Side-chain replacements in an antibody Fv against a halobacterial MarR regulator

The surface covered by this Fv spanned helices, short strands and loops of a MarR family transcriptional regulator from Halobacteria, mixing acidic, hydrophobic and very small residues. All complexes were computer models, so structures and binding outcomes alike were predictions, not measurements.

Target sequence: MTDSNDEPEWLTDTDKDVLRVLGTELVLSPSIIAENTDHSRVSISRRLNTLQAGGLVEKVDRGKYRITYDGFEIVSEPAETPDDISPDE

Starting Fv: VH: QVQLQESGPGLVAPSQSLSITCTVSGFDRIHRRINWVRQPPGKGLEWLGMIGFWGTTDYNSALKSRLSISKDNSKSQVFLKMNSLHTDDTARYYCARPRFNRLAYWGQGTTVTVSS VL: DIVLTQSPASLSASVGETVTITCRASGNIEVFIAWYQQKQGKSPQLLVYYTDKLDDGVPSRFSGSGSGTQYSLKINSLQPDDFGSYYCQHSDGTITFGGGTKLEIK

This is the structural model for those sequences.
């Protein structure tokens, strides 16, 4: 299932920044995401539409977004040693 | 590995409600995103709606007023309810689990017949 | 909502032929087209995602392509096992299917 090319080719650097912020698993708005990145709210809103269409985030209410499991896997880092592997892996 | 199985009533009278259960099994404890798709006899696939990992639902706009999707995480079950049934609601009903934005895993489906 | 218009609705072809099924979107869609095969009496099975990526185990004689509003599934060197129905699918947070193409092999 997983290989070195599992990351979707269409992801931009902006998308990865959005996913990093949403990797906290908090419900966030485009404005909050913009405050925590170097991107405008308009750019964030546009990428959130694409990320939702791509299955990496989900809208949980009007103007409120949360990362999906697939999105979280994009931004997750593997444990540095086997003994520290996260339970959610 | 992920497996899905639909369980439904078989035969239902018009104007009544339909309830179908999707039971999800496998080792992935956190994949609770489930889509519902139906297929009338001899016709194409129609997306009905979904429930996301966090419990948010979304529905086919043409059917939204009659649909409700819910889940019970403790039983790994997702439920589809459709009210005010018509004979046109006769179909095979599938649940399906996505990978990203495509439906990678499908149940075998359960046939529901709506008949007087 | 995006509407997908799939053509042809039905198609007959001989083993060994190459066929192309098209899917036209009512507005621009990015890469988010998938294709499914459904054999009679069976559940749909994913063939192609992200326009042109083959799902695991799908023979290389299947290929997807397209951009903008026009997308295609091509089947080279048809085999007897390829008969059935084919559906395109778009996602934008919700899911839309094309009307389907029934492929009959002579």
């Amino acid at each position: 299932m997983t290989d070195s090319n599992d990351e979707p080719e269409w992801l931009t650097d902006t998308d990865k920044d959005v996913l990093r912020v949403l990797g906290t698993e908090l419900v966030l708005s485009p404005s909050i995401i913009a405050e925590n990145t170097d991107h405008s709210r308009v750019s964030i809103s546009r990428r959130l539409n694409t990320l939702q269409a791509g299955g990496l985030v989900e809208k949980v209410d009007r103007g409120k977004y949360r990362i999906t499991y697939d999105g979280f896997e994009i931004v997750s880092e593997p444990a540095e040693t086997p003994d520290d592997i996260s339970p959610d892996e | 590995q992920v497996q899905l199985q639909e369980s439904g009533p078989g035969l239902v009278a018009p104007s009544q409600s339909l309830s179908i259960t999707c039971t999800v099994s496998g080792f992935d404890r956190i994949h609770r995103r489930i889509n519902w798709v139906r297929q009338p006899p001899g016709k194409g696939l129609e997306w009905l709606g979904m429930i996301g990992f966090w419990g948010t639902t979304d529905y086919n706009s043409a059917l939204k007023s009659r649909l409700s999707i819910s889940k019970d995480n403790s039983k790994s079950q997702v439920f589809l309810k459709m009210n005010s049934l018509h004979t046109d609601d006769t179909a095979r009903y599938y649940c399906a689990r996505p990978r990203f934005n495509r439906l990678a895993y499908w149940g075998q489906g359960t046939t529901v017949t709506v008949s007087s | 909502d995006i509407v997908l218009t799939q053509s042809p609705a039905s198609l007959s072809a001989s083993v060994g032929e190459t066929v192309t099924i098209t899917c036209r979107a009512s507005g621009n869609i990015e890469v988010f087209i998938a294709w499914y095969q459904q054999k009679q009496g069976k559940s749909p099975q994913l063939l192609v995602y992200y326009t042109d990526k083959l799902d695991d185990g799908v023979p290389s004689r299947f290929s997807g392509s397209g951009s903008g509003t026009q997308y295609s599934l091509k089947i080279n060197s048809l085999q007897p096992d390829d008969f059935g129905s084919y559906y395109c699918q778009h996602s934008d947070g919700t899911i839309t299917f094309g009307g389907g193409t029934k492929l009959e092999i002579k």

Numbering runs sequentially along each chain. Binder residues carry VH or VL, and unprefixed residues belong to the target. Each design was made from, and compared with, the best one so far, called the parent.

1. VH R33->L/F100->L replaced an arginine salt-bridged to D70 and a phenylalanine that lay against L56 and D70, its backbone hydrogen-bonded to D70. The predicted effect on binding was detrimental. No reliable pose emerged. Losing the charge pair, the ring or both could have been responsible.

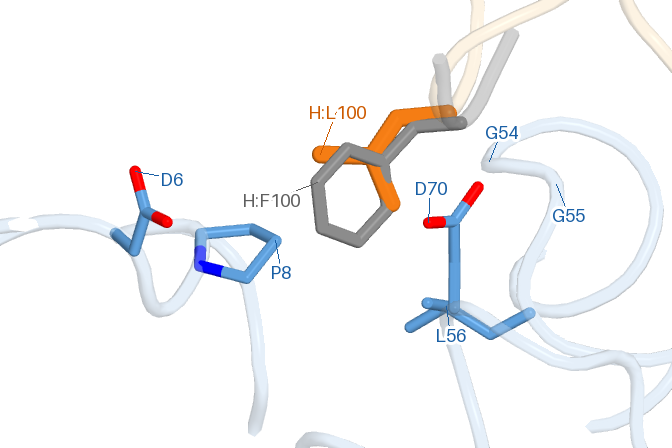
VH F100->L, overlaid on the parent's pose near L56 and D70, with the old side chain gray, the new one orange and target residues blue. These views use one predicted model apiece and draw its polar contacts as dashes; some don't hold up in repeat predictions, and the text doesn't count them.

2. VL F32->L changed a ring resting against W10, T50, A53 and G54. Predicted affinity decreased, and the Fv could not be placed with confidence. A broad, flat ring probably covered the tryptophan and its small neighbors better than leucine could.

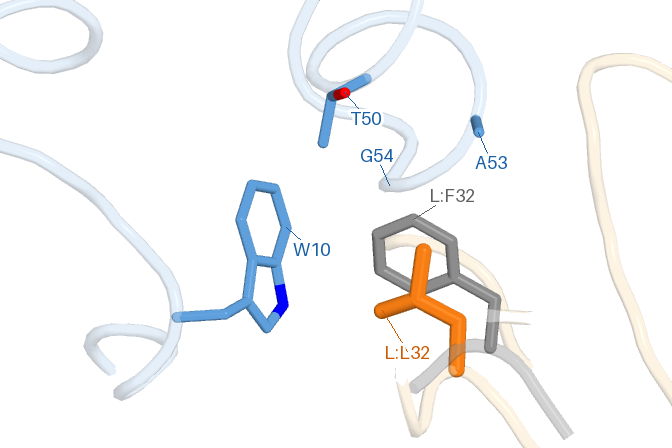
VL F32->L with W10, T50, A53 and G54.

3. VL Y50->V replaced a tyrosine that leaned on P8 and W10. The models left the parent as the better binder, and the variant's pose was uncertain. Proline and tryptophan both make good partners for aromatic rings, and valine was probably too short to substitute.

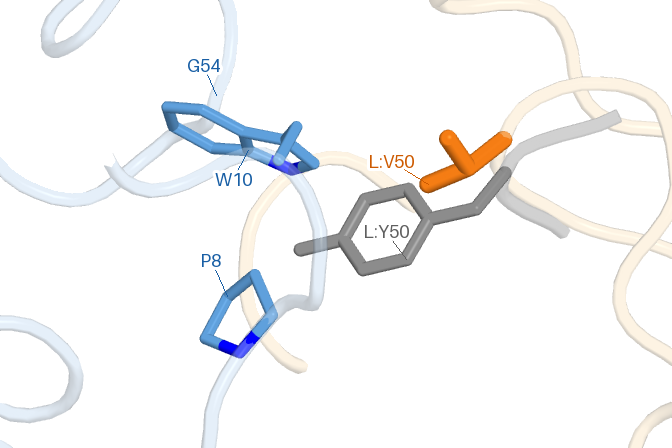
VL Y50->V with P8, W10 and G54.

4. VH R32->H/F53->Y changed an arginine without steady target contact and a phenylalanine whose backbone hydrogen-bonded to E58. Next to the parent, this design was predicted to bind better, and it became the new parent. VH H32 made no steady contact either, VH Y53 kept the bond, and VH T56 gained packing and a backbone hydrogen bond with E58. CDR-H2 may have settled more closely, though neither replacement was tested alone.

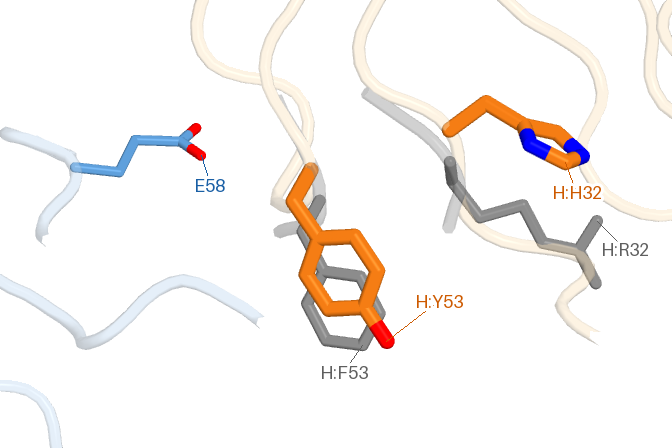
VH R32->H/F53->Y with E58.

5. VH W54->H shrank a tryptophan that touched E58, V60 and R66 and hydrogen-bonded to E58 and the I67 backbone. Introducing it lowered the computed affinity. Histidine kept the R66 and I67 contacts and added a hydrogen bond to R66, but lost E58 and V60, while VH T56 also let go of E58. The smaller ring apparently covered too little of these strands.

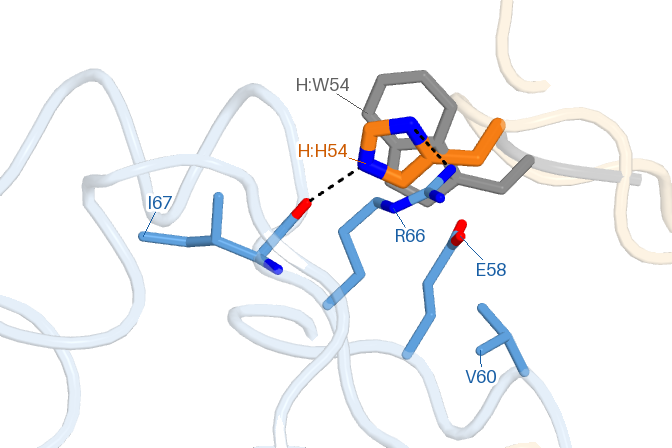
VH W54->H with E58, V60, R66 and I67.

6. VH T56->K/VL S91->H replaced a threonine nestled against and hydrogen-bonded to E58, and a serine bonded to the A53 backbone. The modeled effect on binding was unfavorable. Histidine kept the A53 bond and VH R99 gained a salt bridge with D70, but lysine lay against K59 and V60 instead of pairing with E58. Losing those short-range E58 bonds was a plausible cost, although the pair could not be separated.

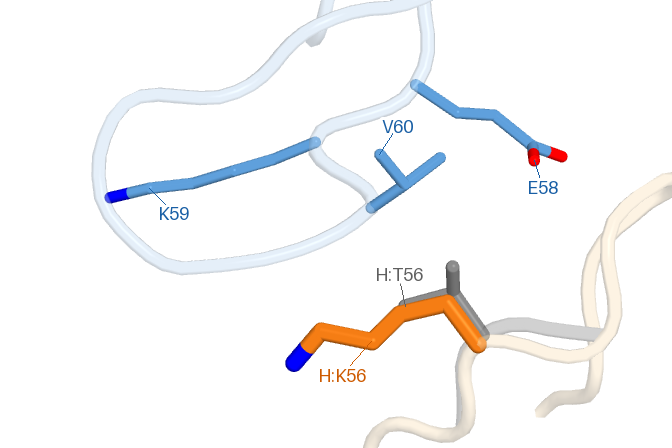
VH T56->K with E58, K59 and V60.

7. VH W54->D/N101->V removed the tryptophan spanning E58, V60, R66 and I67, plus an asparagine that touched G54 and hydrogen-bonded to the A53 backbone. Predicted affinity fell sharply, with no dependable pose. Aspartate offered little packing surface and valine no side-chain hydrogen bond, so either could have contributed.

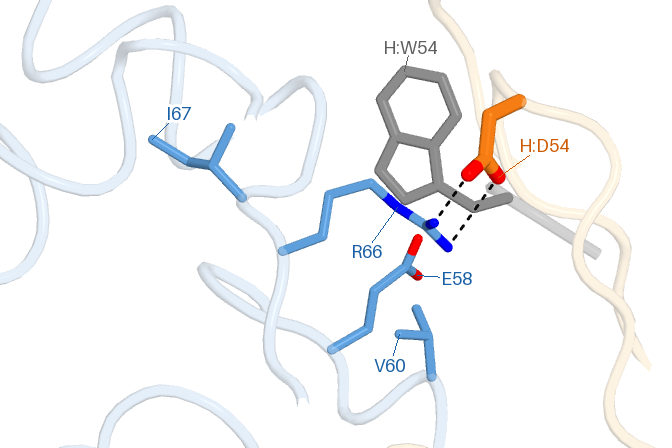
VH W54->D with E58, V60, R66 and I67.

8. VH R33->A/W54->R replaced the salt-bridge partner of D70 and the same strand-covering tryptophan. The parent was computed to be by far the better binder. The variant found no convincing placement. Besides the lost charge pair, an arginine near R66 may have been repelled.

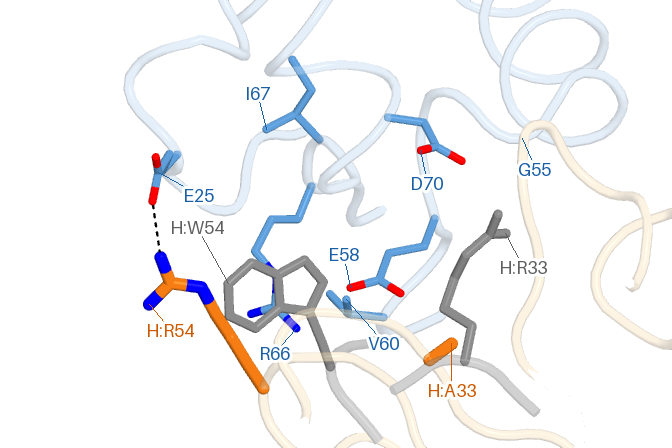
VH R33->A/W54->R with surrounding target residues, including E58, R66 and D70.

9. VL S91->D changed the serine hydrogen-bonded to the A53 backbone. Compared with the parent, it was expected to bind worse. The pose shifted, aspartate only grazed A53, and VH R102 picked up a salt bridge with D6. The backbone there probably needed a hydrogen-bond donor, which charged aspartate lacks in its side chain.

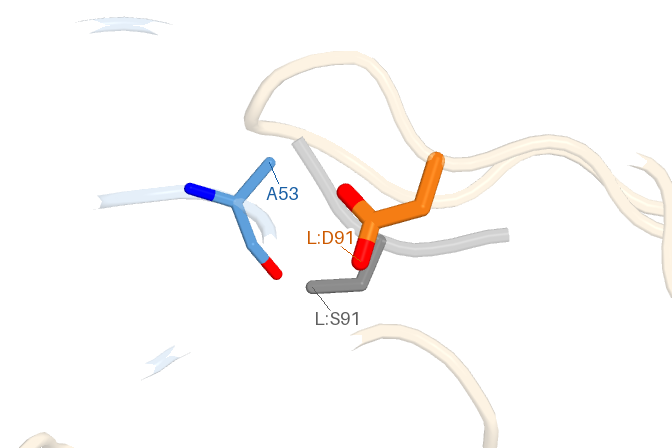
VL S91->D with A53.

10. VH F100->S/VL Y50->V replaced one ring contacting L56, D70 and I74 and another contacting P8 and W10. Together they lowered predicted affinity. Serine retained the backbone bond to D70 and added one to the G54 backbone, but the hydrophobic packing vanished, and valine hardly reached W10. The new bond apparently could not repay the loss of both rings.

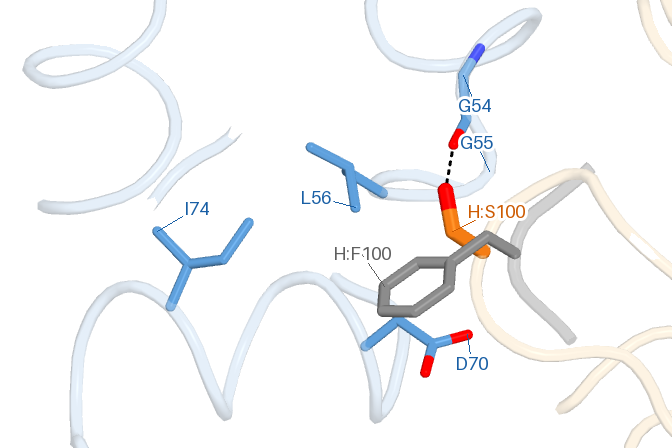
VH F100->S with G54, L56, D70 and I74.

11. VH W54->D/VL S91->N altered the tryptophan on the target's strands and the serine bonded to A53. The predicted effect was strongly detrimental, and no trustworthy pose resulted. Asparagine can still donate hydrogen bonds, which made the missing indole the likelier cause, though this design did not isolate it.

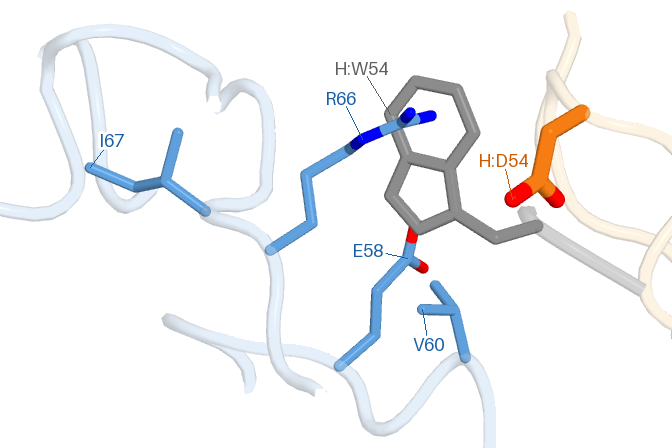
VH W54->D with E58, V60, R66 and I67.

12. VH F100->K replaced just the ring lying against L56, D70 and I74. Modeled affinity decreased greatly, and the pose was left unresolved. Although D70 was close, burying a charge beside leucine and isoleucine probably cost more than any salt bridge could return.

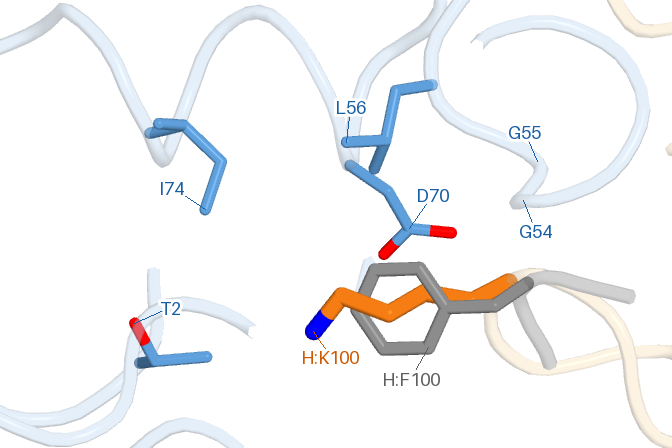
VH F100->K with nearby target residues, including L56, D70 and I74.

13. VL D92->H changed an aspartate that only brushed A53. The design roughly matched the parent in predicted binding and was not kept. Histidine made equally little contact, suggesting that neither side chain contributed much.

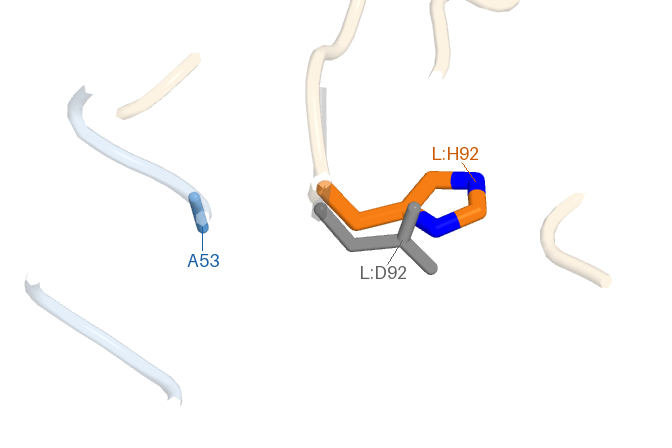
VL D92->H with A53.

14. VH H31->G removed a CDR-H1 side chain with no steady target contact. This design was predicted to bind better than the parent and took its place. Glycine made no steady contact either, and VH R29 lost its packing against Y69. The contacts did not explain the gain, though extra loop freedom was a possibility.

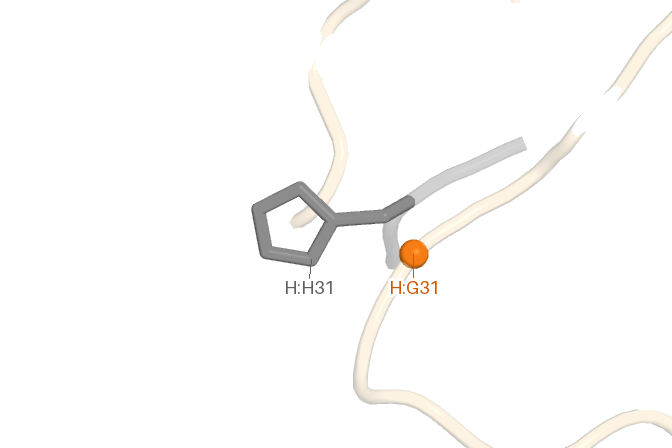
VH H31->G, with no target residue close enough to draw.

15. VL I29->K/S91->H replaced an isoleucine lacking steady target contact and the serine bonded to A53. Introducing the pair raised predicted affinity, and both were carried forward. Lysine stayed out of steady contact, while histidine hydrogen-bonded to the backbones of Q52 and A53. VL Y50 gained a bond to the G54 backbone, VH R33 met Y69 and VH W54 met E25, although VH Y53 and W54 released E58. Better bonding to the end of the target's helix may have helped, but histidine was never tested alone and had also appeared in the weaker design 6.

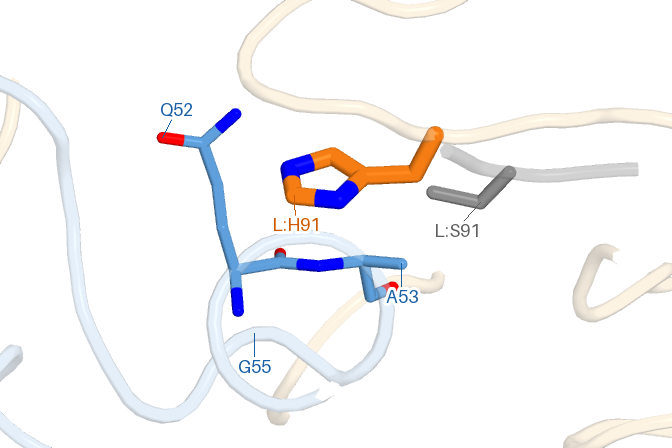
VL S91->H with Q52, A53 and G55.

16. VH R33->A truncated the arginine that now lay against Y69 as well as pairing with D70. The computed effect on binding was severely detrimental. Alanine made no steady contact and the pose moved. VH Y53 and W54 returned to E58, but VL Y50 lost its G54 packing and VL H91 its Q52 bond. The arginine's charge and reach seemed to hold the whole Fv in register.

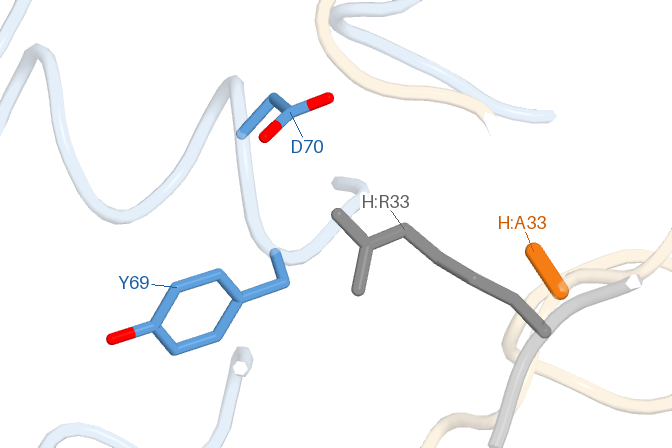
VH R33->A with Y69 and D70.

17. VH W54->D/VL D92->Y replaced the tryptophan, now touching E25 and R66 and bonded to the I67 backbone, and an aspartate whose backbone bonded to Q52. Predicted affinity was roughly maintained, and the parent stayed. In a shifted pose, VH D54 salt-bridged to R66, while VL Y92 hydrogen-bonded to N49 and Q52 and rested against Q52 and A53. VL E30 reached N49, but VH T56 lost its E58 bond and VH F100 left P8. The new contacts may have offset the missing indole, unlike in designs 7 and 11, which had different partner replacements and an earlier parent.

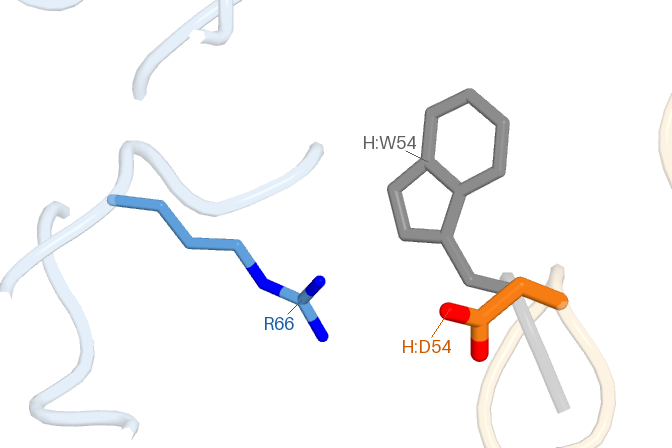
VH W54->D with R66, showing the parent overlaid on the variant's pose.

18. VH I30->L/VL F32->I changed an isoleucine without steady contact and the ring covering W10, T50, A53 and G54. Against the parent, the design was predicted to bind far worse, and it had no credible pose. Given design 2, losing the ring was the likelier cause, though the VH replacement may have added to it.

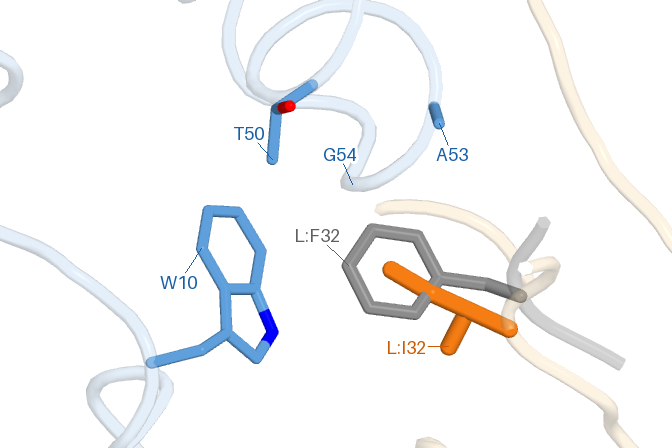
VL F32->I with W10, T50, A53 and G54.

The best overall was design 15, carrying VH H31->G/R32->H/F53->Y and VL I29->K/S91->H. It was predicted to bind far better than the starting Fv, with moderate confidence in the modeled interface.

Final Fv: VH: QVQLQESGPGLVAPSQSLSITCTVSGFDRIGHRINWVRQPPGKGLEWLGMIGYWGTTDYNSALKSRLSISKDNSKSQVFLKMNSLHTDDTARYYCARPRFNRLAYWGQGTTVTVSS VL: DIVLTQSPASLSASVGETVTITCRASGNKEVFIAWYQQKQGKSPQLLVYYTDKLDDGVPSRFSGSGSGTQYSLKINSLQPDDFGSYYCQHHDGTITFGGGTKLEIK

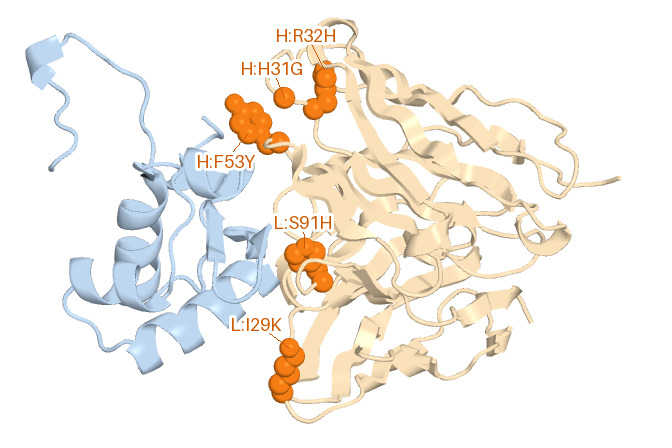
The final complex, with the target pale blue, the binder pale orange and side chains that differ from the start as orange spheres.

For this target, the predictions favored aromatic rings at VH F100 over L56 and I74, and at VL F32 and Y50 around W10, along with arginine at VH R33 against Y69 and D70. They also favored hydrogen-bond donors toward the Q52–G54 backbone, as in VL H91 and VH N101, and a short polar VH T56 beside E58, although that evidence came largely from paired replacements. Tryptophan was the safest choice at VH 54, where aspartate was tolerated only alongside VL Y92 in a later parent. The models argued against trading the rings for aliphatic side chains, truncating VH R33, or placing lysine at VH 100 or aspartate at VL 91.